Side-chain changes in a minibinder against a phage tail protein

The target was a phage tail protein from Gammaproteobacteria.

Target sequence: MKALQNLTDLFKTHIVDAKSFDSWAEDGAIFCTQGDEIDGFEVEYTAIIFVQNASLNPDNLFMHIVSWLNKYDQHRSEKGLAMPTFAVERLDQGRYDIKLKLDIREEYNLIEDEQGDWKQAGDLYRCDNQFEAAVDEDELGELVYFVGHENDLPCQNSR

Starting binder sequence: SLSPEEYMAEMIETIGQVEEVKGRIKAAAGAGDQASAKSLWRRKNELLRKLRRLKRKYKRAKRAQ

A model of the two together, with the target as the first chain:
């Protein structure tokens, strides 16, 4: 749940002082293809961040949330995910209660790794969360490259 | 179990299916159809998981030759 952790860290970085800080996931689901081996899976959940009696500027926090979306979750409309929702209650002395809700979808891949802790069919793997910082990775492009490479003819090696 | 050539043929076909679904995702997102975009994105991820499995099985079949 890399997105939940990363978003939690964003809030902790920009909230100077708070009575309490809670983050959790609700309505979680795992989507996988059942079989003899794990091919990878998808996790879907609602990320909840609840901060009580915090000294902050809500407008500034909103700027950071928008920046976070642009950096770390650029394909939300293609994923069918709505923009975040929030509730803010103003308290005394420039303090606030804030609750953020954000639907998240994360892909998990099994990467072959000799130091991995997951063994299946005689090979070792590690579970890799594909939630990416600012770098666009096209998994399909990697698979297309693999297919192209594996179909090279031996005579091409003489050049 | 399949031959390496048969796994590769399925990979190529499945890549075409992913490309088609990606086009449908863009159309649904452009139309603001969140439900269709969500379902199609899940379908794309199912196909990518199939490709990971096919690649893994291809590599094992090649080692067994």

All structures and binding effects described here were computed, not measured.

Step 1. Changing the binder's Met8 to Leu, Ala37 to Asn and Arg60 to Ala weakened predicted binding. Leu8 kept the old contacts, and Asn37 added a hydrogen bond to the backbone of target Glu78. The likelier cost lay late in the second helix, where Ala60 lost salt bridges to target Glu37 and Asp123 and a hydrogen bond to Tyr125. The starting design remained the parent.

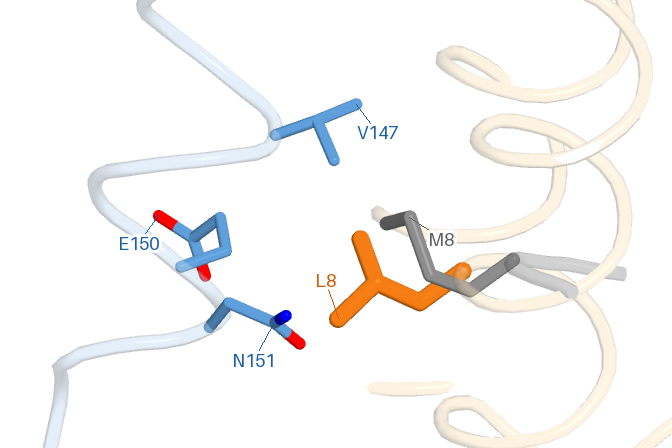
Met8 to Leu beside target Val147, Glu150 and Asn151, with the old side chain gray, the new one orange and target residues blue. Each close-up shows one of several predicted models, with close polar atoms joined by dashes; a bond that most other predictions lack is treated as absent in the text.

Step 2. Leu48 to Val with Tyr58 to Trp was predicted to be harmless, but was not kept. Position 48 only grazed the target either way. Trp58 still lay against target Phe146 and Glu150 without tyrosine's hydrogen bond to the latter, suggesting that this bond was dispensable.

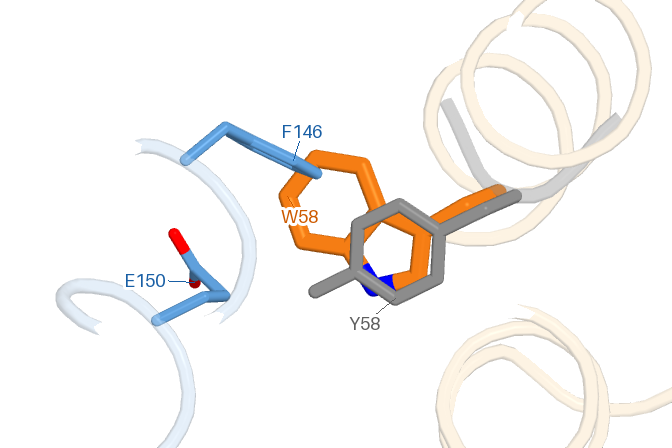
Tyr58 to Trp beside target Phe146 and Glu150.

Step 3. With Arg49 to Ser, Leu51 to Phe and Arg60 to Phe, the design was less likely to bind, by the model. Phe51 reached beyond target Leu143 to Phe146 and Val147, but Ser49 withdrew from target Gly40 and Phe60 lost arginine's polar contacts. Extra hydrophobic contact apparently did not compensate, and the parent stood.

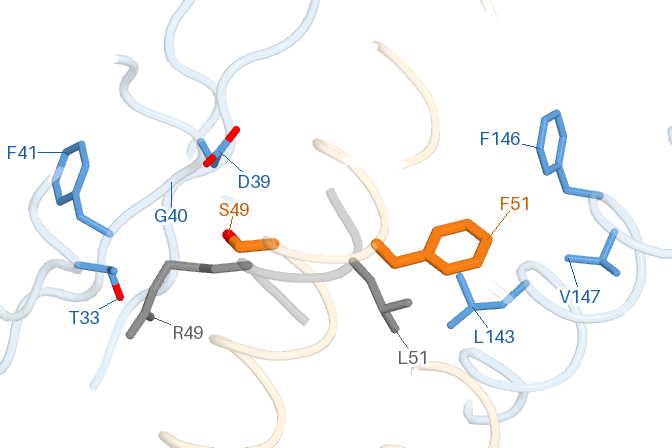
Arg49 to Ser and Leu51 to Phe, with target Gly40, Leu143, Phe146 and Val147.

Step 4. Lys22 to His, Ile25 to Val and Arg53 to Asn were together predicted to be harmful and were dropped. Position 22 had made little contact, and Val25 still met target Glu78. Neutral Asn53 touched target Asp39 but could not preserve the salt bridge, a plausible source of the loss.

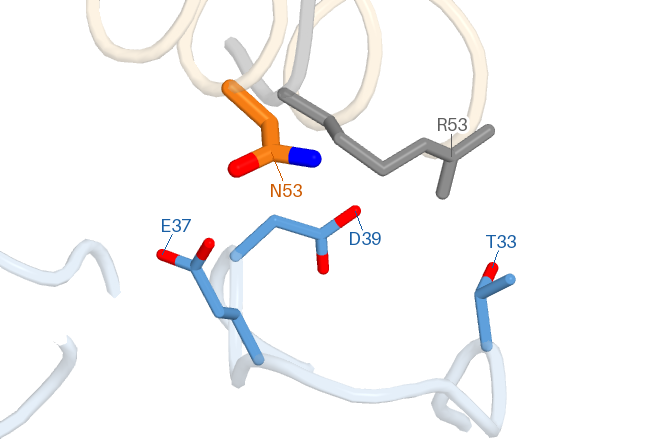
Arg53 to Asn near target Glu37 and Asp39.

Step 5. Glu19 to Ser and Arg52 to Gln left predicted binding about the same, so the parent stayed. Position 19 remained peripheral. Gln52 lost contact with target Asn109 and replaced a salt bridge to Glu139 with a hydrogen bond, so a neutral polar group seemed sufficient there.

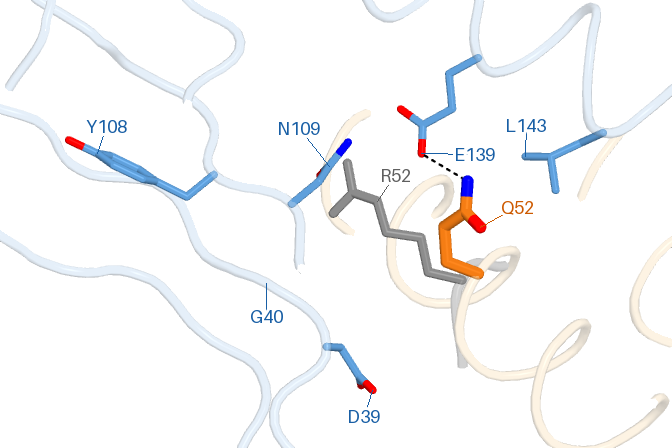
Arg52 to Gln near target Asn109 and Glu139.

Step 6. Ile15 to Val, Lys38 to Arg and Lys62 to Ile were harmless in the prediction, though not adopted. The smaller Val15 retained target Val144 while losing Leu140 and Val147. Arg38 conserved the positive charge and the salt bridge to target Glu44, and position 62 stayed off the interface.

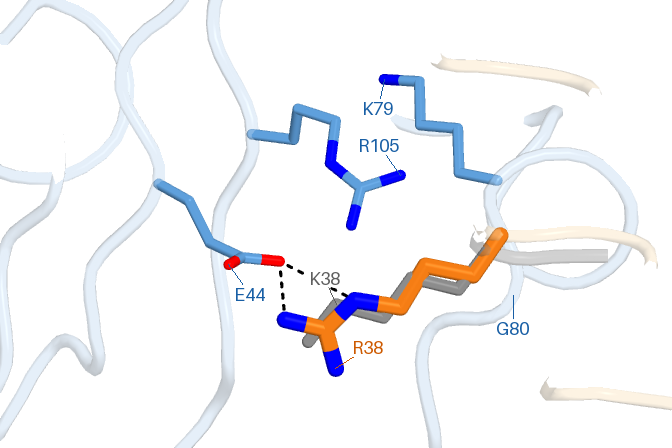
Lys38 to Arg near target Glu44 and Arg105.

Step 7. After Met8 to Thr, Ile12 to Met and Arg49 to Ile, computed binding was essentially unchanged, and the parent was retained. Thr8 largely let go of target Val147 and Glu150, while Met12 still covered Val147 and Ile49 rested on target Asp39 and Gly40. Packing at position 8 therefore looked nonessential.

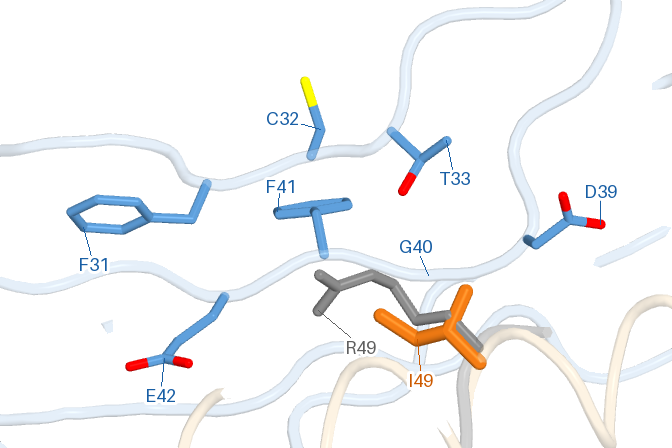
Arg49 to Ile near target Asp39, Gly40 and Glu42.

Step 8. Met8 to Lys, Gln34 to Asn and Lys38 to Glu gave weaker predicted binding and were discarded. Lys8 and Asn34 still touched target Val147 and Gly80, respectively. The charge reversal at 38 gained a salt bridge to target Arg105, but put a carboxylate beside its former partner, Glu44. That repulsion may have outweighed the gain.

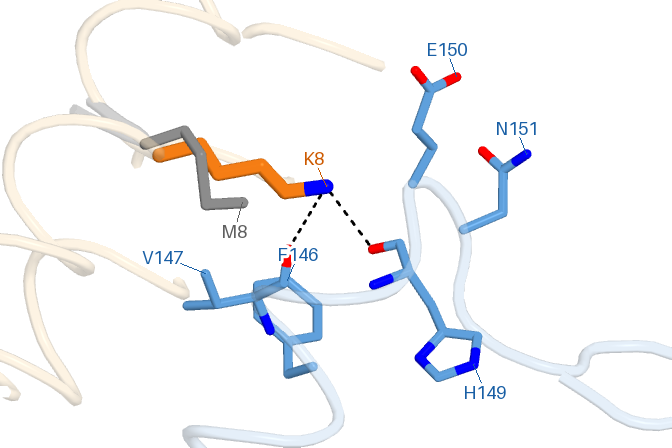
Met8 to Lys beside target Val147, His149 and Glu150.

Step 9. Gln34 to Thr with Arg53 to Lys made binding less likely, by the model, and neither was kept. Thr34 scarcely reached target Gly80. Lys53 lost the salt bridge to target Asp39 despite keeping its charge, suggesting that arginine's reach and broad guanidinium group mattered, although either change could have been responsible.

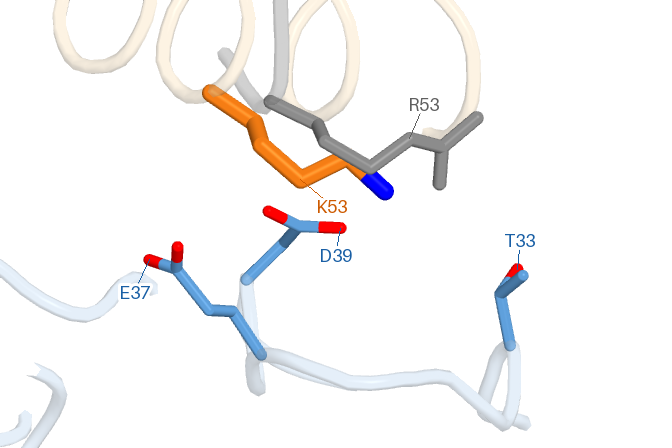
Arg53 to Lys near target Glu37 and Asp39.

Step 10. Arg53 to Ala, Arg56 to Ala and Arg60 to Asp were predicted to be harmful. The arginines had paired with an acidic patch formed by target Glu37, Asp39 and Asp123, whereas none of their replacements held a lasting contact. Lost charge complementarity was the likely cause, and the parent stayed.

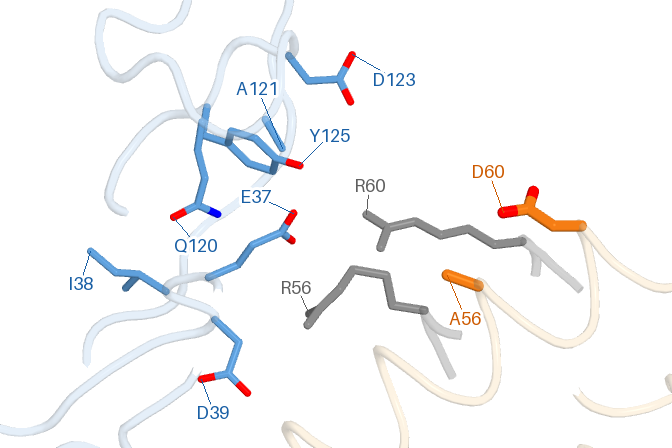
Arg56 to Ala and Arg60 to Asp, with target Glu37, Asp39 and Asp123.

Step 11. When Ile25 was changed to His and Leu51 to Phe, predicted binding was weaker, and the pair was set aside. His25 added a hydrogen bond to the backbone of target Glu78, and Phe51 again reached target Phe146 and Val147. However, binder Ala29 lost target Ser77 and Glu78, and binder Met11 lost Val147. The rings may have displaced neighboring packing.

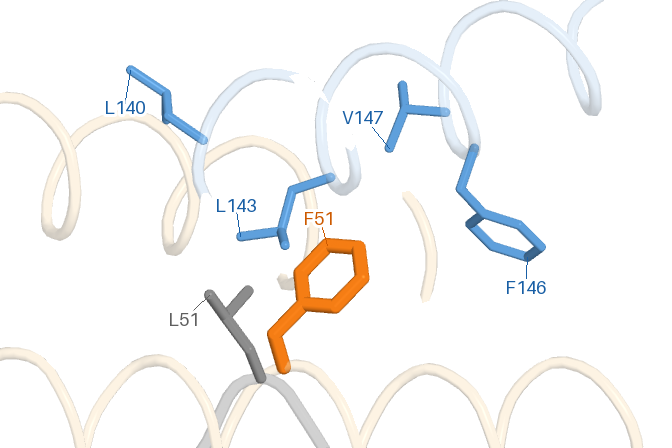
Leu51 to Phe beside target Leu143, Phe146 and Val147.

Step 12. Lys26 to Arg, Gln34 to Tyr and Arg56 to Met lowered the modelled likelihood of binding and were not carried forward. Position 26 stayed marginal, and Tyr34 lay on target Ser77 instead of Gly80. Met56 touched target Tyr125 but gave up salt bridges to Glu37 and Asp39. Either exchange could explain the result.

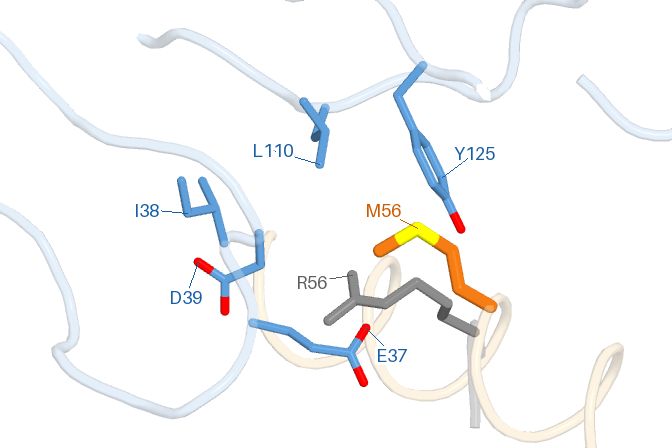
Arg56 to Met near target Glu37, Asp39 and Tyr125.

Step 13. Met8 to Lys, Arg52 to Gln and Tyr58 to Phe were predicted to be harmless, leaving the parent in place. Lys8 formed a salt bridge with target Glu150, Gln52 again hydrogen-bonded to target Glu139, and Phe58 preserved the ring contact with target Phe146. This made Lys8 a less likely cause of the loss in step 8.

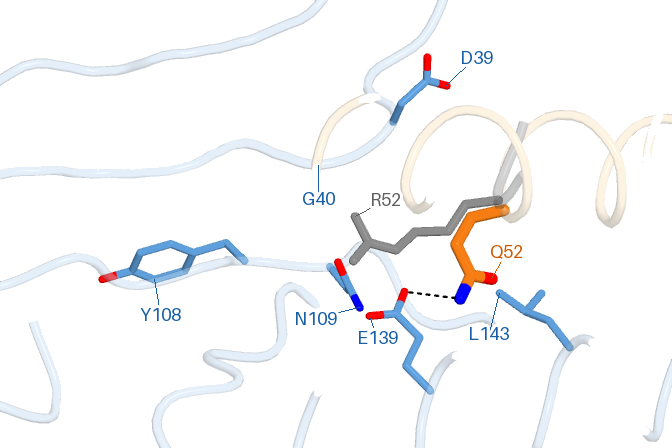
Arg52 to Gln near target Asn109, Glu139 and Leu143.

Step 14. Arg53 to Tyr, Lys55 to Ile and Arg60 to Met weakened computed binding and were rejected. Ile55 added contact with target Leu143, but Tyr53 and Met60 surrendered their salt bridges to the acidic patch. The binder's first helix also lost some packing against target Phe146 and Val147. Uncharged side chains again seemed poor substitutes for these arginines.

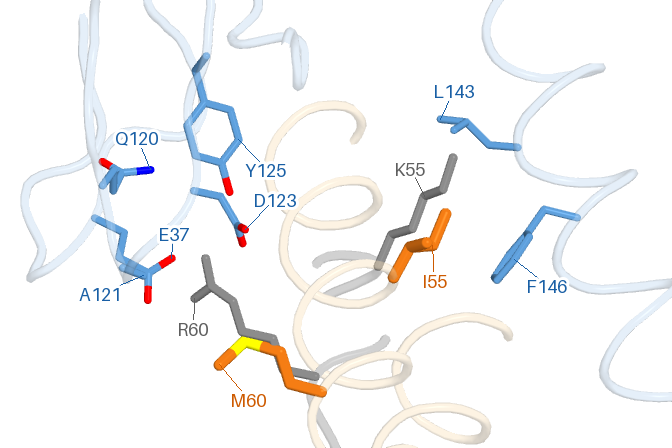
Lys55 to Ile and Arg60 to Met, with target Glu37, Asp123, Leu143 and Phe146.

Step 15. Met8 to Glu, Gln34 to Arg and Lys38 to Phe were predicted to be helpful, and this design became the parent. Glu8 gave up most of methionine's packing, while Arg34 kept target Gly80 and extended along the loop to Ala82. Phe38 traded the salt bridge with target Glu44 for packing against Phe31 and Arg105, and binder Trp41 also met that arginine. Broader contact early in the second helix may explain the gain, though no change was tested alone.

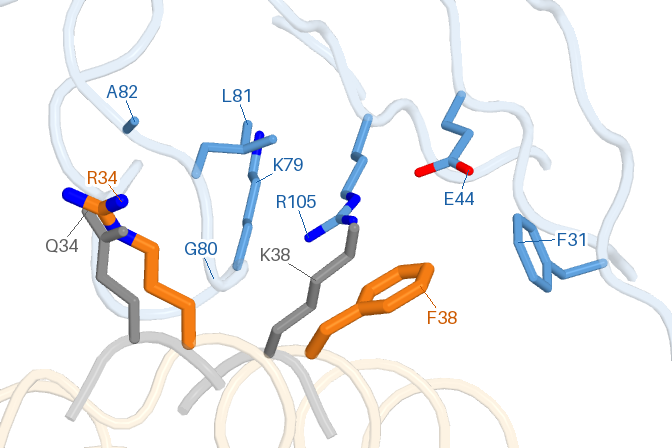
Gln34 to Arg and Lys38 to Phe, with target Phe31, Gly80, Ala82 and Arg105.

Step 16. Phe38 to Arg and Asn45 to Ser made predicted binding stronger than the new parent's, and both were kept. Arg38 lost the ring's packing and only brushed the target. Asn45 had hydrogen-bonded to target Glu42, whereas the smaller Ser45 bonded to target Arg105 and Glu107. Binder Trp41 gained a hydrogen bond to Glu107 as well, and binder Arg42 regained its salt bridge to target Glu44. This polar network plausibly outweighed the lost packing.

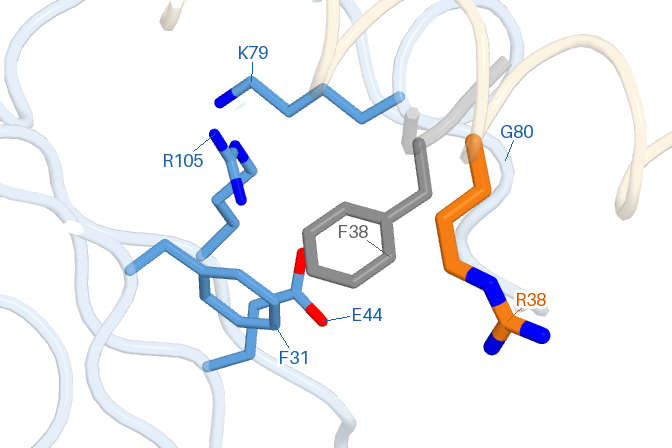
Phe38 to Arg near target Phe31, Glu44 and Arg105.

The design from step 16 was the best overall and, by the model, far more likely to bind than the start. It carried Met8 to Glu, Gln34 to Arg, Lys38 to Arg and Asn45 to Ser.

Final binder sequence: SLSPEEYEAEMIETIGQVEEVKGRIKAAAGAGDRASARSLWRRKSELLRKLRRLKRKYKRAKRAQ

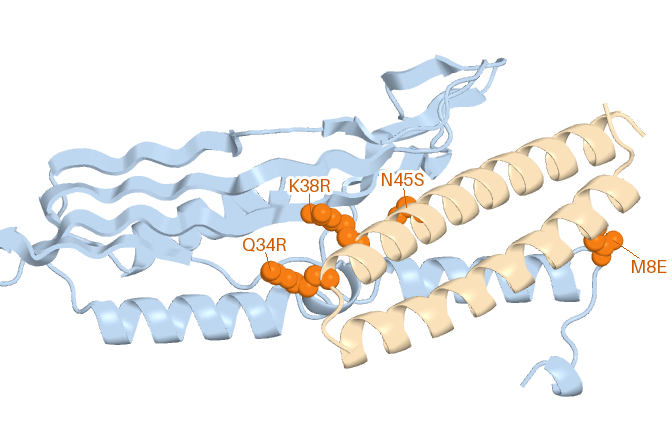
The final complex, with the target pale blue, the binder pale orange and side chains that differ from the start as orange spheres.

The predictions favored arginines at binder positions 53, 56 and 60, facing target Glu37, Asp39 and Asp123. Every design that replaced one fared worse, even with lysine at 53, though always alongside other changes. The best design also kept nonpolar Met11, Ile12, Ile15, Val18 and Leu51 against the target's helical surface from Leu140 to Val147, an aromatic ring at 58 on target Phe146, and Ile25 and Ala29 against target Glu78.

The predicted gains came with a long arginine at 34 over target Gly80 and Ala82, and a small serine at 45 that joined Trp41 in engaging target Arg105 and Glu107. Positions 8 and 52 tolerated change, and 38 accepted a basic or aromatic residue. Combinations to avoid, by the model, were those that stripped positive charge from opposite the acidic patch, put glutamate at 38 or phenylalanine at 51, replaced Ile25, or placed asparagine, threonine or tyrosine at 34.